A binder for this site on a Bacillaceae DHH family phosphoesterase has to reconcile several kinds of chemistry. Charged arginines and lysines lie alongside histidines, which can both stack and hydrogen-bond, and a glycine-rich stretch that offers mostly backbone. The binder here is a 113-residue nanobody, numbered sequentially rather than by an antibody scheme.

Target sequence: LAVSVNIAKFKGELLSSLEPRESGLAVFKLPKELLNEYGVSADETHTFVGIAGDIKGIHAWVFFVEEEDVIRVRLRSKGPVINEVAAQFNGGGHPMASGAKVYSWDEADQLIESLDQVCREFEG

Starting nanobody: QVQLVESGGGLVQPGRSLRLSCAASGYSGGLDDVAWYRQAPGKQRELVASIYGRTKLDYADSVKGRFTISRDNGKNTVYLQMNSLKPEDTAVYYCNVDAQDYWGQGTQVTVSS

Here is the predicted structure of the unmutated complex.
């Protein structure tokens, strides 16, 4: 499954700027400005939702993808149960792979706080 | 644009089999997180089967041993093989890709004598 050069460069930027939290949560915020800079559409971002899955120490990760009227949230986990957090934010899904929607970056921060707590309480 | 179209539903007798297909047109990348959900009249939509984290499988207890989720990345298609169908399997079945990101319109499965 080949990707274009701009997608590859965007993935490189995301990985190079990654700063996992002590809880094992990784957060990727993708505002429109950043997407435009790399020529990446919001729809294309699904091609790299698994980008953090092979990184040791990361238990869960979340993407916030800004679209016209909503910020689409993609939640993934290797252990912590995340779908109840997703349900709190207009979403749901599988305990290890869920989606949600938020409507502001302040709401995104609230989701991050909830997900961080889930990761902190997770013992493995 | 990514669009999911389910097919393969229908009316069948108890004990028979059906195979559902979900074609994901416009989708690129691997089908790493895919699922089938179902919704019976008057009930909430429930997870039936999923592939998550590219290789891990999960099934609802009510379908374990009877249903099998699979995919063909070359055809951009997700499948649900449903064996030994029971009347309680009657529902609209929905394909889901990328954990809630993309949904199909559903295909009706009716199991009745």

All structures and binding outcomes described here are computed, not measured. Each step makes one or more swaps in the template, the best design so far.

## Step 1: S28D/D98T

Binder S28 in CDR1 and D98 in CDR3 both hydrogen-bond to target H46, S28 through its backbone. Relative to the starting template, S28D/D98T lowers predicted affinity and is dropped. The variant cannot be placed reliably on the target, and neither swap can be blamed individually.

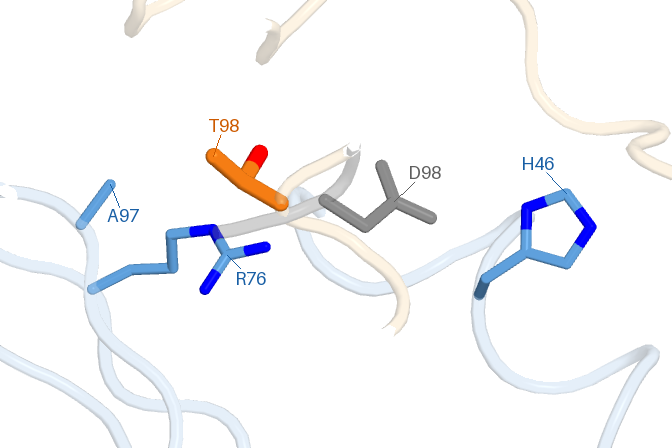
D98T overlaid on the template's pose, with the old side chain gray, the new one orange and target H46, R76 and A97 blue. Each close-up shows one of several predicted models, with close polar atoms joined by dashes; the discussion ignores those that don't recur across predictions.

## Step 2: G30I/D58N

Binder G30 in CDR1 grazes target L1, while D58 in CDR2 rests against target H94 and hydrogen-bonds to it. The G30I/D58N variant is predicted to bind less strongly than the template, which stays. No dependable structure emerges to explain why.

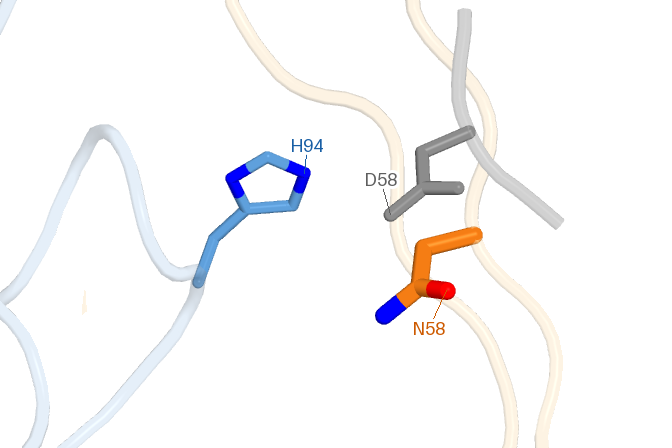
D58N beside target H94.

## Step 3: Y27R/D98S/D101N

Binder Y27 and D98 contact target H46, and binder D101 forms a salt bridge with target R74. The sequence containing Y27R/D98S/D101N is expected to bind more loosely and is set aside. Its placement is uncertain, but removing acids while adding an arginine may be costly near a basic patch.

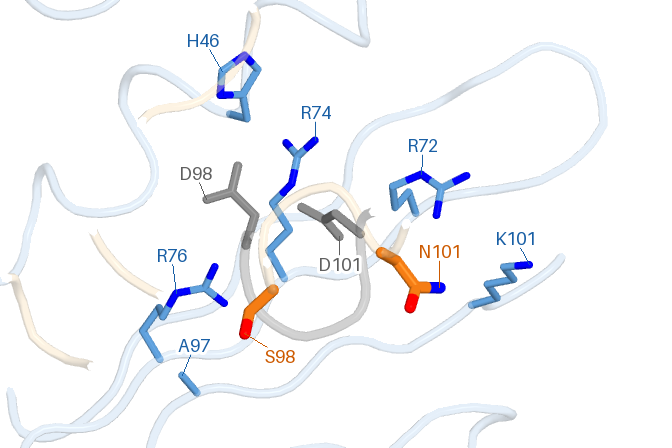
D98S and D101N overlaid on the template's pose, near target H46, R72, R74 and R76.

## Step 4: Q100I

Binder Q100 in CDR3 lies against target G92, G93 and G99. As for Q100I, it leaves predicted binding about the same, so the template keeps glutamine. Isoleucine covers target G91, G92 and G99, while binder A99 loses its backbone hydrogen bond to G99. The backbone bond to target H46 passes from binder S28 to G29. These rearrangements may roughly cancel.

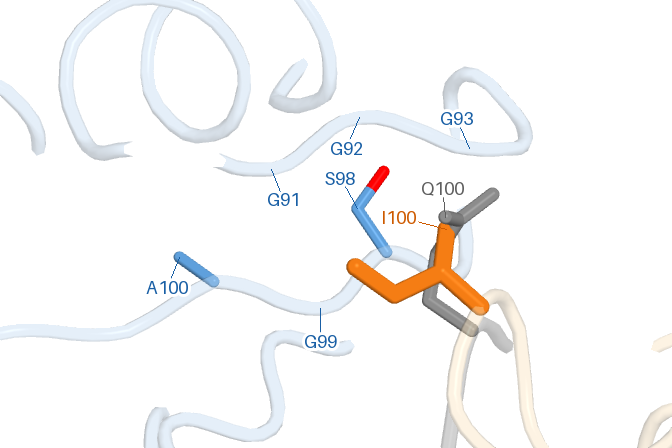
Q100I with target G91, G92, G93 and G99.

## Step 5: Y52D

Binder Y52 in CDR2 leans on target H94 and M96. With Y52D, the modelled association deteriorates, and the template is unchanged. No reliable pose is found, though in this background the lost aromatic packing may go uncompensated.

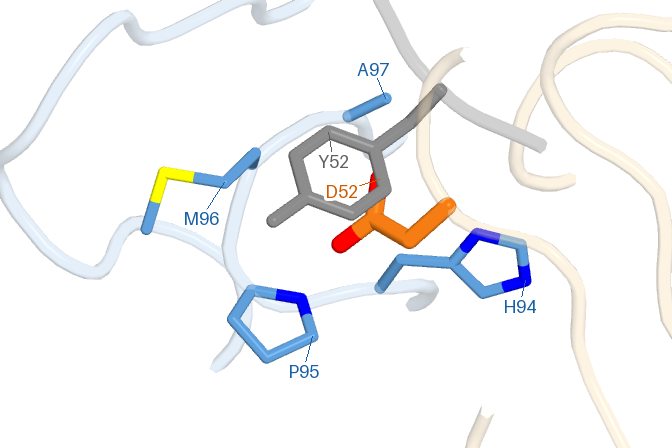
Y52D near target H94, P95, M96 and A97.

## Step 6: D58A/Q100S

Binder D58 hydrogen-bonds to target H94, and binder Q100 covers the target's glycines. Against the template, D58A/Q100S lowers computed affinity and is discarded. Shortening both side chains plausibly reduces contact, but there is no trustworthy structure to confirm this.

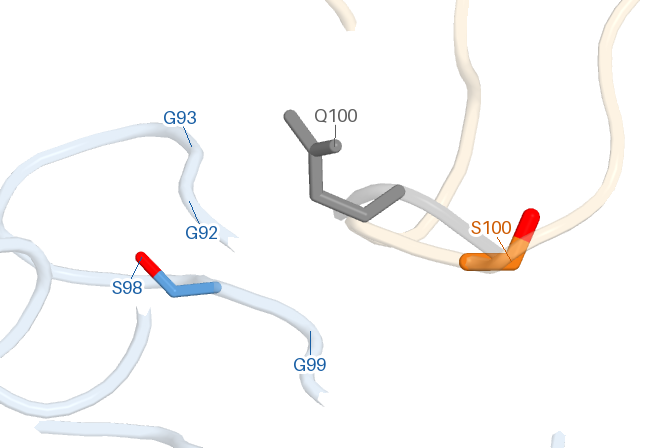
Q100S with target G92, G93, S98 and G99.

## Step 7: S28Y/D101Y

Binder S28 makes a backbone hydrogen bond to target H46, and binder D101 pairs with target R74. In the model, the S28Y/D101Y variant seems to bind more strongly, and it becomes the template.

Y28 keeps the backbone bond and reaches target L1. Y101 lies against target R72 and R74, with a backbone hydrogen bond to R72. Binder D98 now forms salt bridges with target R74 and R76, so the pair of swaps probably adds packing without sacrificing charge pairing.

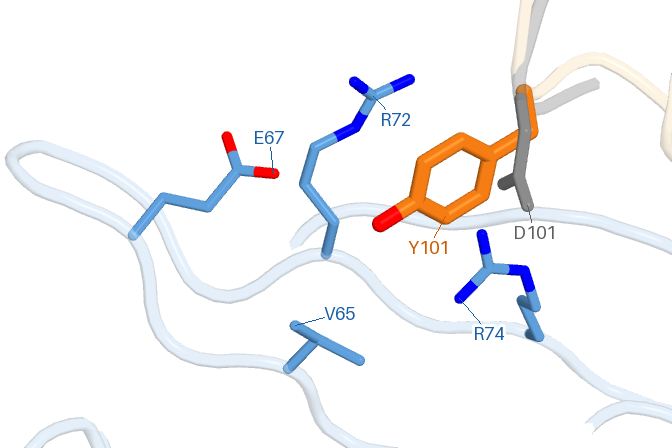
D101Y among target V65, E67, R72 and R74.

## Step 8: G26H/D58L/Y101Q

Binder G26 and D58 only brush target H46 and H94, respectively, whereas binder Y101 engages target R72 and R74. The sequence containing G26H/D58L/Y101Q is predicted to bind far more loosely and is rejected. Losing the ring against the arginines may contribute, but the swaps are not separated and the pose is unresolved.

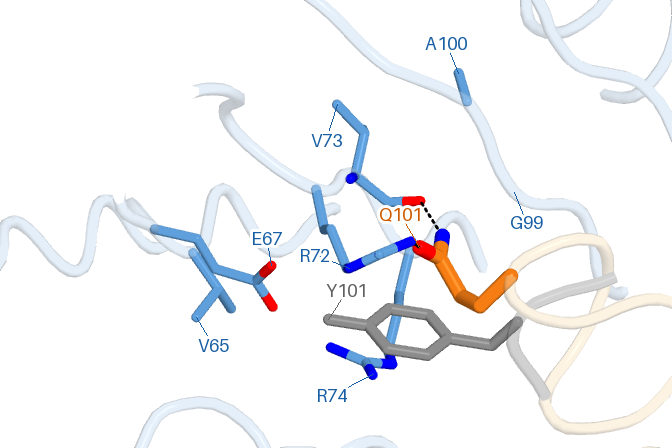
Y101Q near target R72, V73 and R74.

## Step 9: Y52D/L57H/Q100I

Binder Y52 touches target H94, binder L57 has no lasting contact, and binder Q100 meets target G92 and G93. Taken together, Y52D/L57H/Q100I helps predicted binding, and all three swaps enter the template.

D52 hydrogen-bonds to the backbone of target M96 and A97, I100 rests on target G99, and H57 finds no steady partner. Binder Y37 gains a hydrogen bond to target H94, and binder R54 a salt bridge to target D54. Earlier, Y52D alone is unfavorable and Q100I neutral, so the gain may depend on the combination, on H57 or on the tyrosines from step 7.

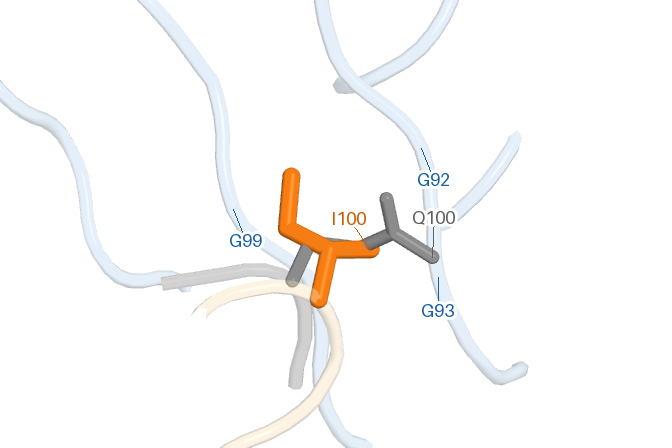
Q100I against target G92, G93 and G99.

## Step 10: G30S

Binder G30 has no persistent contact with the target. With G30S, the computed association weakens, so glycine stays. Serine makes no steady contact either, leaving the loss unexplained by contacts. Glycine may permit a CDR1 backbone shape that other residues resist.

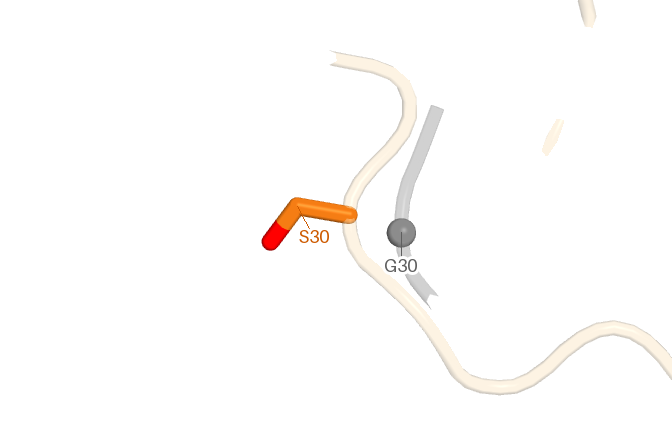
G30S, with no target residue close enough to draw.

## Step 11: G26Y/S50H/D52I

Binder G26 and S50 skim target H46 and H94, respectively, and binder D52 bonds to the backbone of target M96 and A97. With the template as baseline, G26Y/S50H/D52I sharply lowers predicted affinity and is not kept.

Y26 remains peripheral, while H50 and I52 both press on target H94. Isoleucine cannot make aspartate's hydrogen bonds, and the bonds gained by binder Y37 and R54 disappear too. The added bulk apparently fails to repay these polar losses.

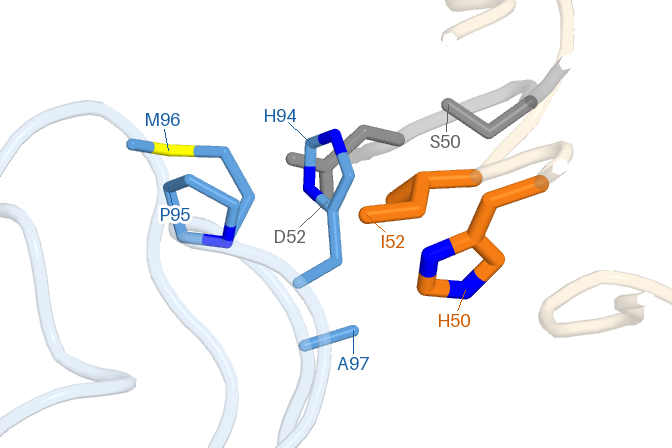
D52I and S50H beside target H94, P95, M96 and A97.

## Step 12: Y27W/I100R

Binder Y27 sits against target H46, and binder I100 against target G99. The Y27W/I100R variant is expected to bind much less strongly than the template, which stands. Without a credible pose, crowding by tryptophan and repulsion between arginine and the basic patch remain conjectures.

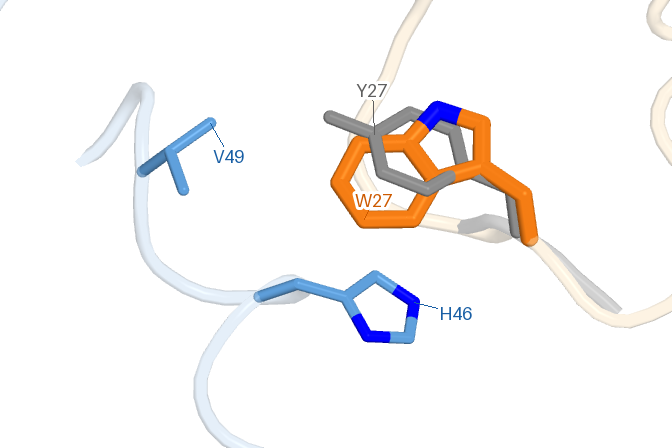
Y27W overlaid on the template's pose, near target H46 and V49.

## Step 13: D33V

Binder D33 in CDR1 forms a salt bridge with target R76 and touches target A97. The sequence containing D33V binds with about the same predicted tightness, and the template is retained. Valine keeps the A97 contact, and the pose shifts. Binder D32 takes over the bridge to R76, which may help offset bonds lost by binder Y37, D52 and R54.

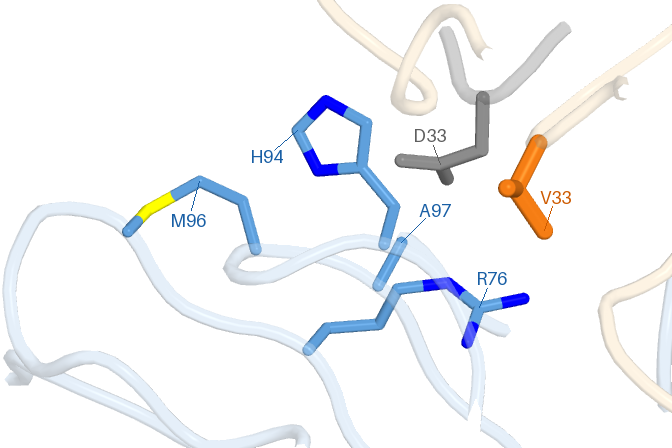
D33V near target R76 and A97.

## Step 14: K56R

Binder K56 in CDR2 has no stable partner on the target. Swapping it for arginine helps modelled binding, and K56R joins the template. R56 settles against target P95, and binder Y102 gains a hydrogen bond to target H46. Since the charge is unchanged, arginine's reach and flat guanidinium group are the likelier cause.

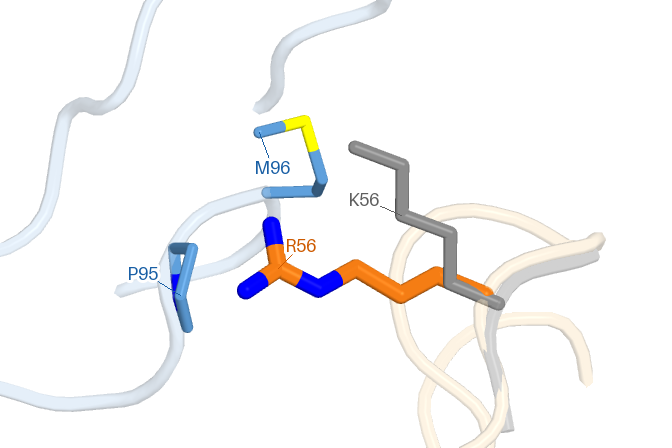
K56R beside target P95 and M96.

## Step 15: D33V/D58Y

Binder D33 still contacts target R76 and A97, while binder D58 now lacks a steady partner. With D33V/D58Y, the predicted association improves, and both swaps are carried forward.

Y58 lies on target P95, V33 keeps the A97 contact, and binder D32 again picks up R76. In the shifted pose, binder Y27 hydrogen-bonds to target H46, and binder Y28 trades target L1 for E44. The neutral result of D33V in step 13 suggests that the tyrosine–proline contact matters, although that earlier template lacks R56.

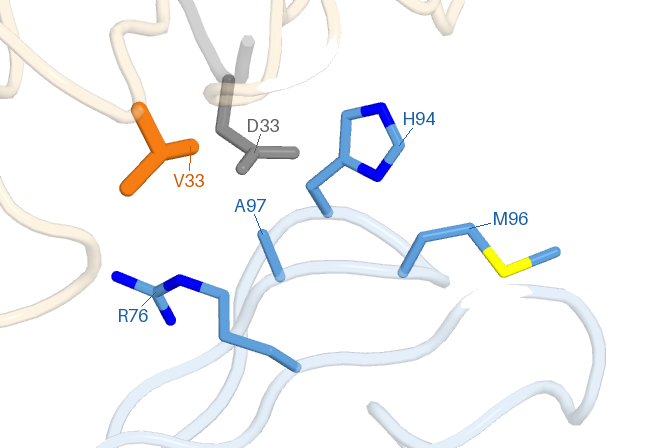
D33V with target R76, H94, M96 and A97.

## Step 16: R54H

Binder R54 in CDR2 hydrogen-bonds to the backbone of target G53 and lies along target K78. Compared with the template, R54H lowers expected affinity, so arginine stays. Histidine holds neither contact, probably because it is too short.

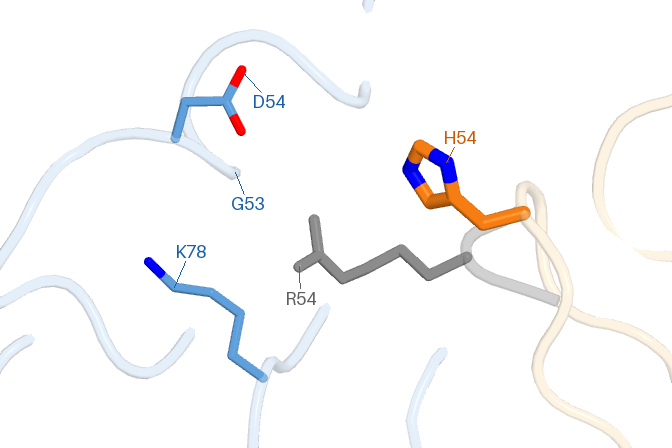
R54H near target G53, D54 and K78.

## What the target favors

The best design is the template from step 15, carrying S28Y/D33V/Y52D/K56R/L57H/D58Y/Q100I/D101Y. It is predicted to bind far better than the starting nanobody, and its interface is modelled with confidence.

Final nanobody: QVQLVESGGGLVQPGRSLRLSCAASGYYGGLDVVAWYRQAPGKQRELVASIDGRTRHYYADSVKGRFTISRDNGKNTVYLQMNSLKPEDTAVYYCNVDAIYYWGQGTQVTVSS

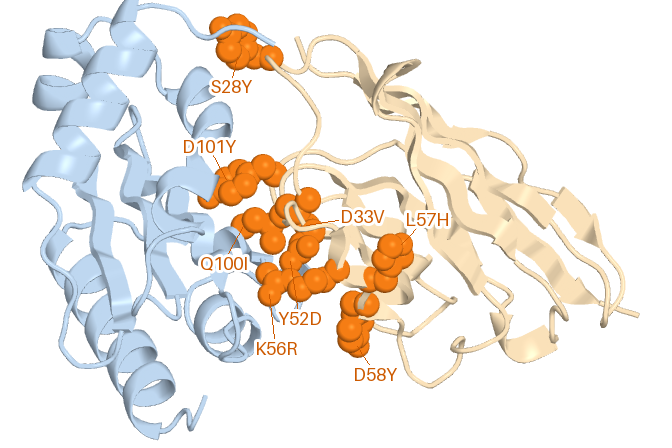
The final complex, with the target pale blue, the binder pale orange and side chains that differ from the start as orange spheres.

The predictions favor tyrosines across the interface: binder Y27 and Y28 around target H46, binder Y58 on target P95, and binder Y101 against target R72 and K101. They also favor acids facing the basic patch, with binder D32 paired to target R76 and binder D98 to target R72 and R74. With those charges met, binder position 33 tolerates valine. Isoleucine at binder position 100 fits over the target's glycines, although it brings no gain when tried alone.

In CDR2, the models prefer the reach of arginine at positions 54 and 56, which ultimately hydrogen-bond to the backbone of target G53 and S77, respectively. Binder S50 and D52 place small polar side chains against target H94, but the aspartate is favorable only in combination with other swaps.

The predictions argue against serine in place of binder G30 and histidine in place of binder R54. More tentatively, because the evidence comes from combined swaps, they discourage removing the acid at binder position 98 or the ring at 101, adding bulk at 50 while making 52 aliphatic, and pairing tryptophan at 27 with arginine at 100.